# Side-chain changes in a minibinder against thiopurine S-methyltransferase

The target is thiopurine S-methyltransferase from Gammaproteobacteria.

Target sequence: MDAQFWHDRWLANQIGFHQSDVNNYLQQYSAQWQLEKGQVIFVPLCGKSLDMLWLLDQGYRVIGIELSAIAVESFFVENKLIPTIRHEGHFTRWMLDELEIWCGDFFDLDPELLPTVHAVYDRAALIALPPEMRPRYQQHLARFLTQGAKELLITLDYPQSLISGPPFAVAEKEVLTLCETQFTVESLSRIELACDNGKFRQAGVQQWTEQVFLLTRL

Starting binder sequence: LRRYNLTEAEVRAEVSRLEGIVSEVEASGILTEKQLDQLLGPILLVKVVLKEFDLSQDTIDRIETLIERFMKQLVANGLEEHLVHFAN

In silico complex, binder last:
Amino acid sequence: MDAQFWHDRWLANQIGFHQSDVNNYLQQYSAQWQLEKGQVIFVPLCGKSLDMLWLLDQGYRVIGIELSAIAVESFFVENKLIPTIRHEGHFTRWMLDELEIWCGDFFDLDPELLPTVHAVYDRAALIALPPEMRPRYQQHLARFLTQGAKELLITLDYPQSLISGPPFAVAEKEVLTLCETQFTVESLSRIELACDNGKFRQAGVQQWTEQVFLLTRL
Amino acid sequence: LRRYNLTEAEVRAEVSRLEGIVSEVEASGILTEKQLDQLLGPILLVKVVLKEFDLSQDTIDRIETLIERFMKQLVANGLEEHLVHFAN
Repeated sequence: MDAQFWHDRWLANQIGFHQSDVNNYLQQYSAQWQLEKGQVIFVPLCGKSLDMLWLLDQGYRVIGIELSAIAVESFFVENKLIPTIRHEGHFTRWMLDELEIWCGDFFDLDPELLPTVHAVYDRAALIALPPEMRPRYQQHLARFLTQGAKELLITLDYPQSLISGPPFAVAEKEVLTLCETQFTVESLSRIELACDNGKFRQAGVQQWTEQVFLLTRL
Repeated sequence: LRRYNLTEAEVRAEVSRLEGIVSEVEASGILTEKQLDQLLGPILLVKVVLKEFDLSQDTIDRIETLIERFMKQLVANGLEEHLVHFAN
């Protein structure tokens, strides 16, 4: 079995990520960051998100952080990517070209260990956290951004009393409260959709609201 | 973003290099900070390779044995905090 056979299969897998699998709000609103190619997007609690590949394809550097070693490994395995992996304190750093994923606890990550972060992409991170963790999360995240830098935040809202999550309901009022001292908050989109999650539908969630915010660091 | 071709011979060469370092740790009974830096990342990488490539059973067995030997040295040296990186 020759190297060209494996190379061709790897190219097909890289090309095989479909833009339809990348979050539509990211694609629609990333220009709101007003960034140049080569600037750094930070993706907290990134899991194995294909959104990171889309960001790389746009010409950005991408730094993710994810607690789950399984999720980080799965990202590289499923996408047929071979990283360089280095130890850093309690973290491992998984690196390939303009991508770097820190595997470890976001709350232990010191912003001084990163290059200047020019923007944040928060999808499936804030809404993955129980209510008591969200203030600490947003406060810690703010430390990574300088004045004027922007965060794109995507949230979900539904009657929390019907089902506990995750993903949790994080209404606009809560976003404003979480961000009031450290960010301005602009709503870019608010769309009510049919819920497409079976567990949530069984709990009575027939509709839920997706909302997109642009946060600007004060 | 660039993907790399990797041969089983290259995998075996890296496994042999790592086995040598682990053998030194086993002989001394001490896993130094330098050796931890030389082993943790590269062993996690061969774990990724194990899952991404169609390797011979002999190579698979060597990698699994290498990982087990390294994990034993982490425990023996009080470095269990790093076992979290080897979850299945």

All structures and binding outcomes here are computed predictions; none comes from an experiment.

## 1. K47N

In the starting design, which is the first reference, K47 on binder helix 2 forms a salt bridge with target E73. With asparagine there, the candidate is far inferior by the score.

The binder can no longer be placed reliably on the target. A shorter, neutral amide cannot reproduce the charge pair, which probably helps to position the helix.

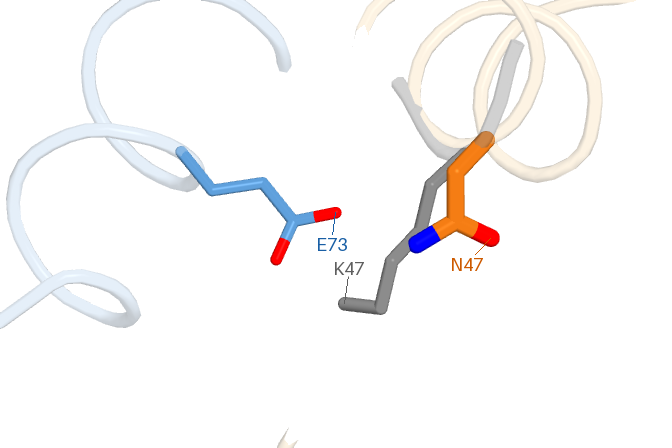
K47N beside target E73, with the old side chain gray, the new one orange and the target's residue blue. Throughout, dashed lines are the polar contacts of just the one model drawn; the description keeps to bonds found in a majority of the models.

## 2. R3H/N5I

Binder R3 and N5 lie in the N-terminal loop, and neither touches the target consistently. The candidate proves inferior to the reference.

Neither replacement forms a lasting contact, so the contacts leave this loss unexplained.

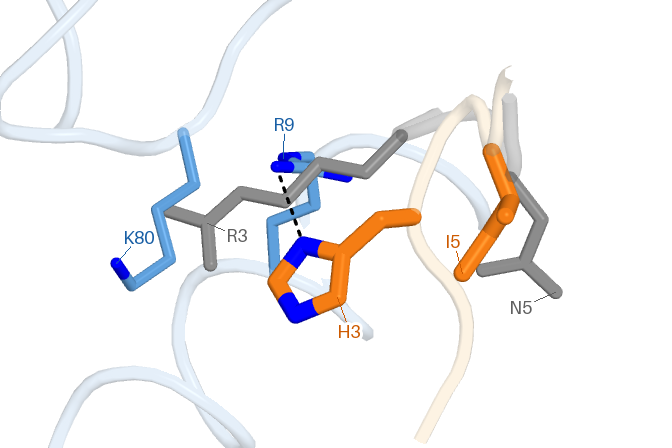
R3H/N5I with target R9 and K80, the old binder superimposed on the new pose.

## 3. E52V

Binder E52, on helix 2, rests against target V77 and K80. By the score the valine candidate is superior, and it becomes the reference.

V52 keeps those neighbors and adds target I82. Elsewhere, binder K47 settles against target E73, while binder H85 loses its hydrogen bond to the backbone of target H90. A compact nonpolar group probably suits the valine and isoleucine of this patch better than a carboxylate, which is costly to remove from water.

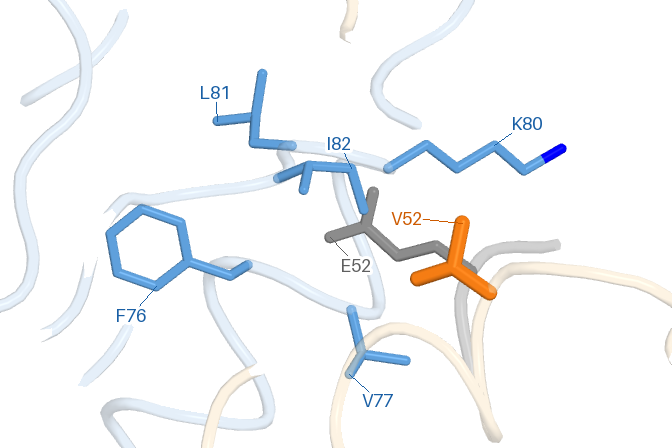
E52V among target F76, V77, K80, L81 and I82.

## 4. L44F/K51E

On helix 2, binder L44 lies against target I85 and T92, while binder K51 touches target V77 and makes a salt bridge with E73. Together the changes give a far inferior score.

No dependable model of the complex emerges. The phenyl ring may crowd its site, and the glutamate may repel target E73, but their effects cannot be separated.

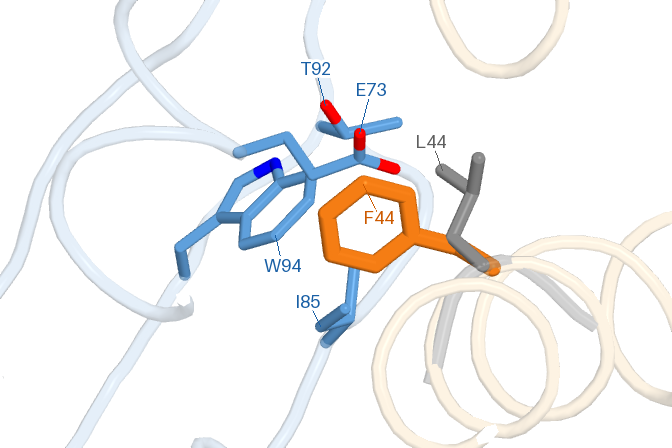
L44F superimposed on the reference pose, with target E73, I85, T92 and W94.

## 5. K47N

This change is now made alongside V52, where binder K47 both leans on target E73 and pairs with its charge. The result is inferior by the score.

N47 hydrogen-bonds to E73, the binder moves, and its L1 meets target L81. A neutral hydrogen bond appears to be an incomplete substitute for the salt bridge. The penalty is milder than in candidate 1, perhaps because V52 helps hold the helix in place.

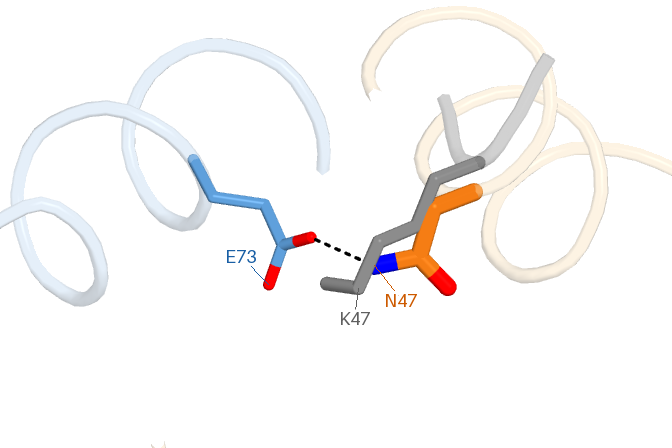
K47N next to target E73.

## 6. L44M

Binder L44, in contact with target I85 and T92, is here changed alone. The score rates the candidate far inferior.

M44 retains both contacts and reaches target W94, but the binder sits differently: its L40 leaves target T92, and its K47 fits less closely against target E73. The longer, unbranched side chain seems to disturb a fit that leucine supports, even though it stays hydrophobic.

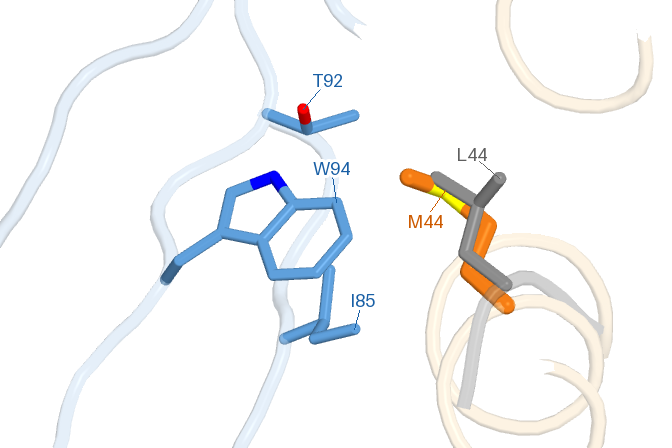
L44M with target I85, T92 and W94.

## 7. L40F/K51Y

Binder L40, on helix 2, contacts target H87 and T92; binder K51 lies along target V77 and E73, pairing with the latter's charge. The doubly aromatic candidate is inferior by a wide margin.

Both rings keep the old neighbors, but the salt bridge at position 51 disappears, the binder is displaced, and its V52 parts from target K80. Added bulk is a plausible cause, although neither ring can be singled out.

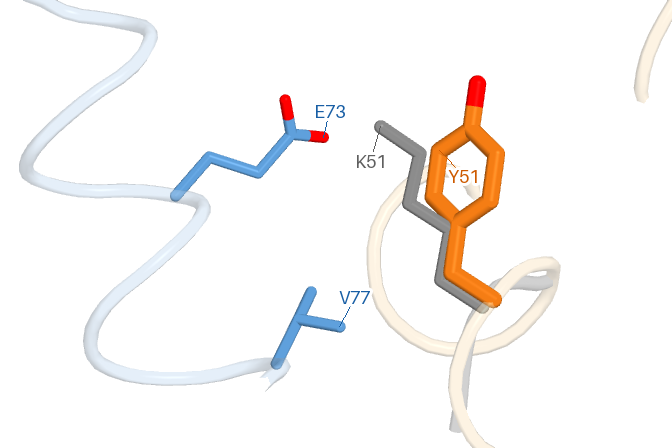
K51Y beside target E73 and V77.

## 8. L6V/L45F

Binder L6, in the N-terminal loop, has no regular partner on the target, whereas binder L45, on helix 2, touches target P83. This candidate scores as superior, and both changes are carried forward.

F45 now rests on target I82, which V6 also grazes, while binder K47 loses some packing against target E73. Better cover of the nonpolar I82 side chain may explain the gain, but either change could be responsible.

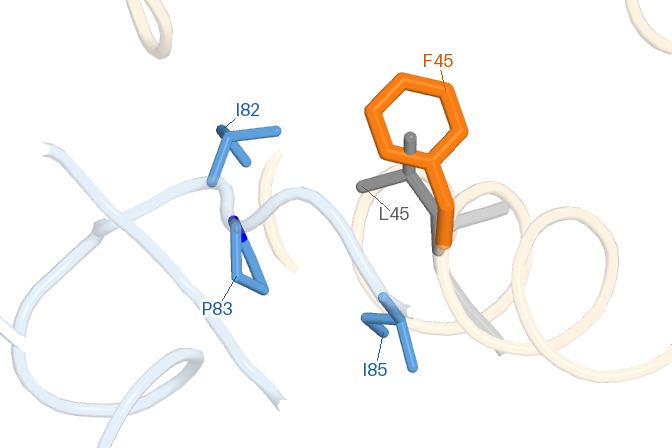
L45F near target I82, P83 and I85.

## 9. L36R/V48A

Along helix 2, binder L36 meets target H87, and binder V48 meets target W94. By the score, the pair of changes is far inferior.

The predicted placement is too uncertain to yield contacts. Alanine may leave a gap beside the tryptophan, and arginine may put charge where a nonpolar group fits better; their shares in the loss are unknown.

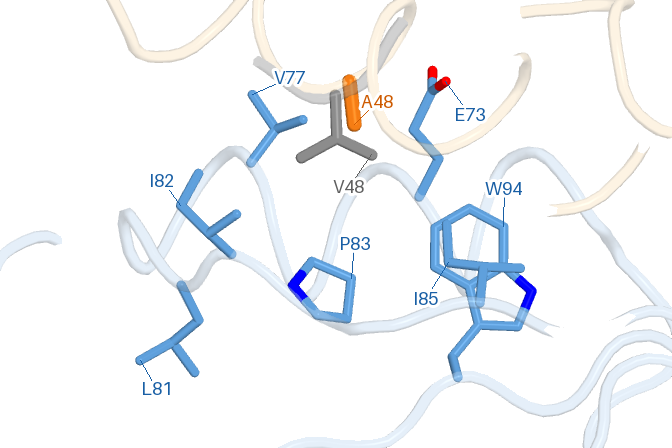
V48A overlaid on the reference pose, amid target residues including V77, P83, I85 and W94.

## 10. F53M

Binder F53, in the loop after helix 2, touches target I82. Methionine is superior by the score and joins the reference.

M53 stays against I82. Binder V48 gains contact with target P83, while binder L44 gives up target T92. A flexible side chain may fit more easily among the groups gathered around I82, letting the helix adjust.

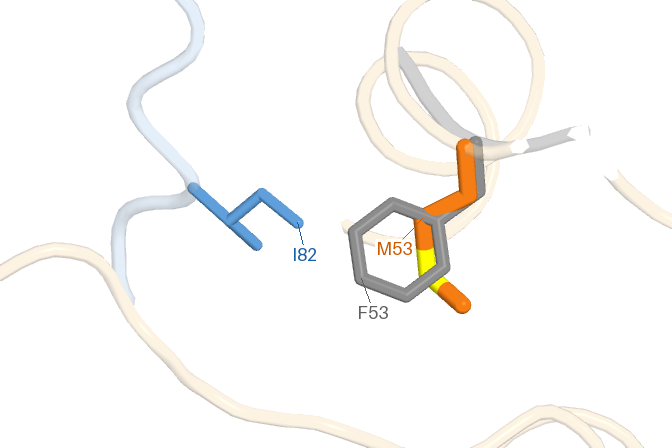
F53M beside target I82.

## 11. Y4H/H85Y

In the reference, binder loop residue Y4 touches target I82, and binder H85, on helix 4, contacts target A69 and T92. The candidate earns a superior score and takes over as the reference.

H4 has no persistent contact. Y85 keeps the histidine's neighbors, reaches target C103 and hydrogen-bonds to T92. Its larger ring and hydroxyl offer a likely explanation, though the change is not tested alone.

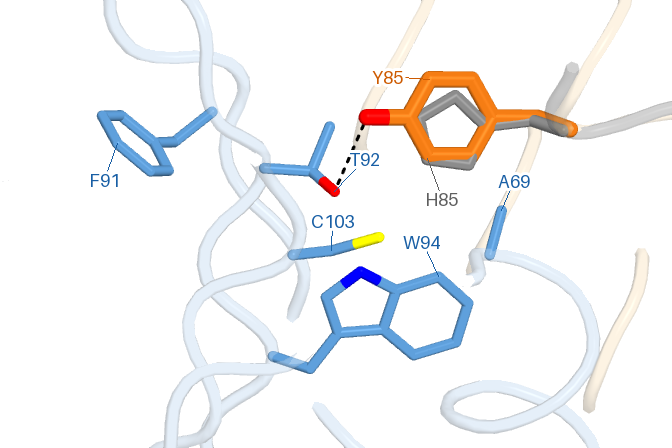
H85Y with target A69, F91, T92, W94 and C103.

## 12. V84K

Binder V84, on helix 4, only brushes target A69. The score is essentially unchanged, and the reference keeps valine.

K84 makes the same glancing contact. The position probably lies at the rim of the interface, where a charged group can remain in water.

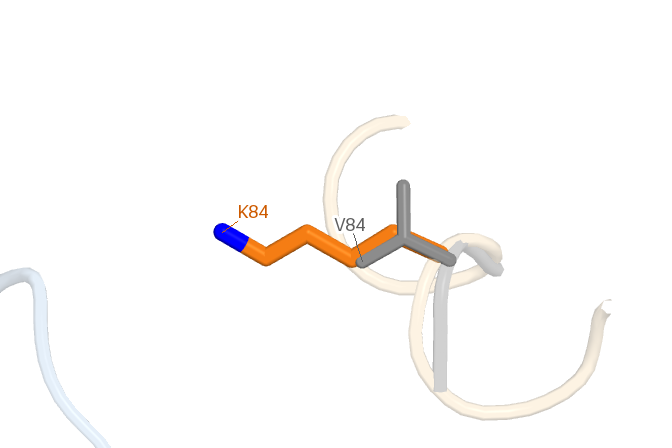
V84K, with no target residue near enough to draw.

## 13. F45R/Y85H

Binder F45 covers target I82, while binder Y85 touches target A69, T92 and C103 and hydrogen-bonds to T92. The candidate is comparable by the score, and neither change is kept.

H85 loses C103 and the hydrogen bond. R45 lies along target I82 and P83 and hydrogen-bonds to the P83 backbone. A gain at one site may offset a loss at the other, or both changes may matter little.

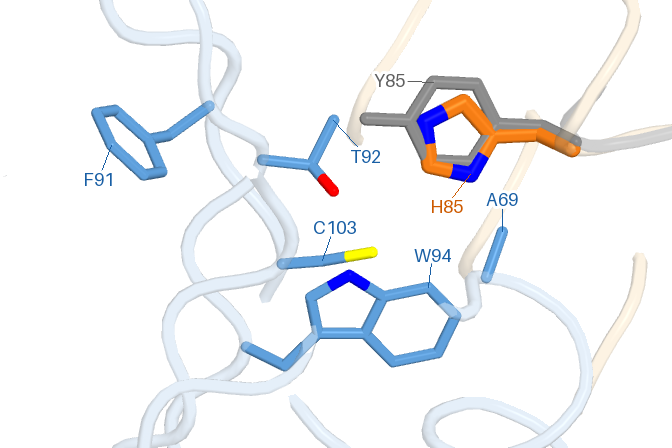
Y85H with target A69, F91, T92, W94 and C103.

## 14. L44Q

Binder L44 now sits against target I85 and W94. Glutamine makes the candidate far inferior by the score.

Q44 keeps only I85, and the hydrogen bonds from binder Y85 to target T92 and from binder N88 to target E73 both vanish. A polar amide probably suits this hydrophobic site poorly. Together with the methionine result, this suggests that shape and nonpolar character both matter.

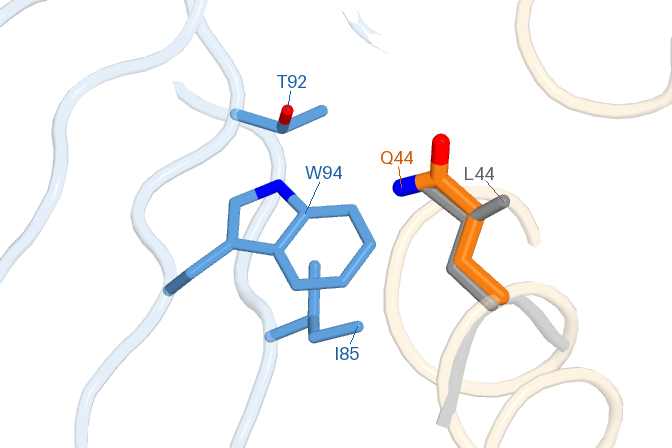
L44Q near target I85, T92 and W94.

## 15. R3K/K51G

Binder R3 now touches target F5, close to the like charge of target R9. Binder K51 still contacts target V77 and forms its salt bridge with E73. The score puts the candidate about level with the reference, which is retained.

K3 makes no stable contact, and G51 merely skims target V77 and K80. Binder L1 meets target L99 and binder K47 closes on E73, while binder N88 loses its hydrogen bond to E73. The K51 salt bridge may be dispensable here, or relief of repulsion near R9 may mask its loss.

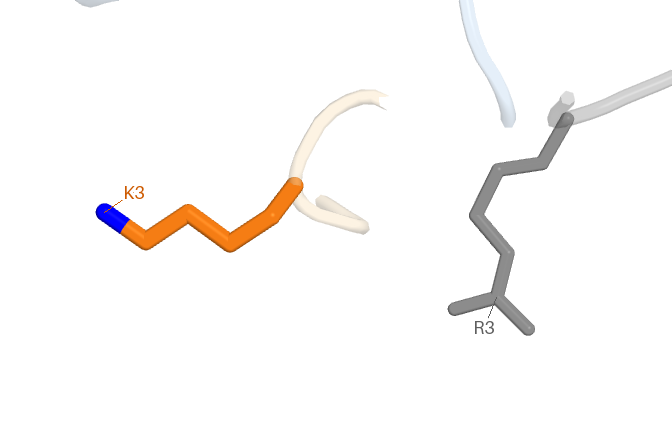
R3K, with the old binder superimposed on the new pose and no target residue within drawing range.

## What the target asks of a binder

The best design overall is candidate 11, carrying Y4H/L6V/L45F/E52V/F53M/H85Y. It is far superior to the start by the score, and its interface is predicted with confidence.

Final binder sequence: LRRHNVTEAEVRAEVSRLEGIVSEVEASGILTEKQLDQLLGPILFVKVVLKVMDLSQDTIDRIETLIERFMKQLVANGLEEHLVYFAN

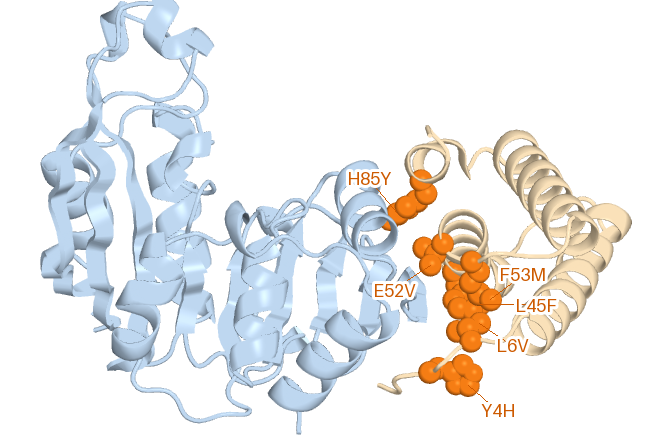
The final complex, with the target pale blue, the binder pale orange and side chains that differ from the start as orange spheres.

The predictions favor a closely fitting nonpolar face on binder helix 2. Leucine at 44, against target I85 and W94, is the clearest preference. Binder L36 and L40 by target H87, and binder V48 by target P83 and W94, also seem worth keeping, although they are changed only in pairs. Around target I82, the favored binder residues are valine at 52, methionine at 53 and, jointly, V6 and F45.

Among polar contacts, the predictions favor lysine at binder 47, paired with target E73; the case for binder K51 is less certain. Tyrosine at binder 85 fits beside target A69, T92 and C103, though histidine scores similarly when accompanied by R45. Binder position 84 accepts either valine or lysine.

The predictions disfavor methionine or glutamine at binder 44, asparagine at 47 and glutamate at 52, along with the combinations L44F/K51E, L40F/K51Y and L36R/V48A.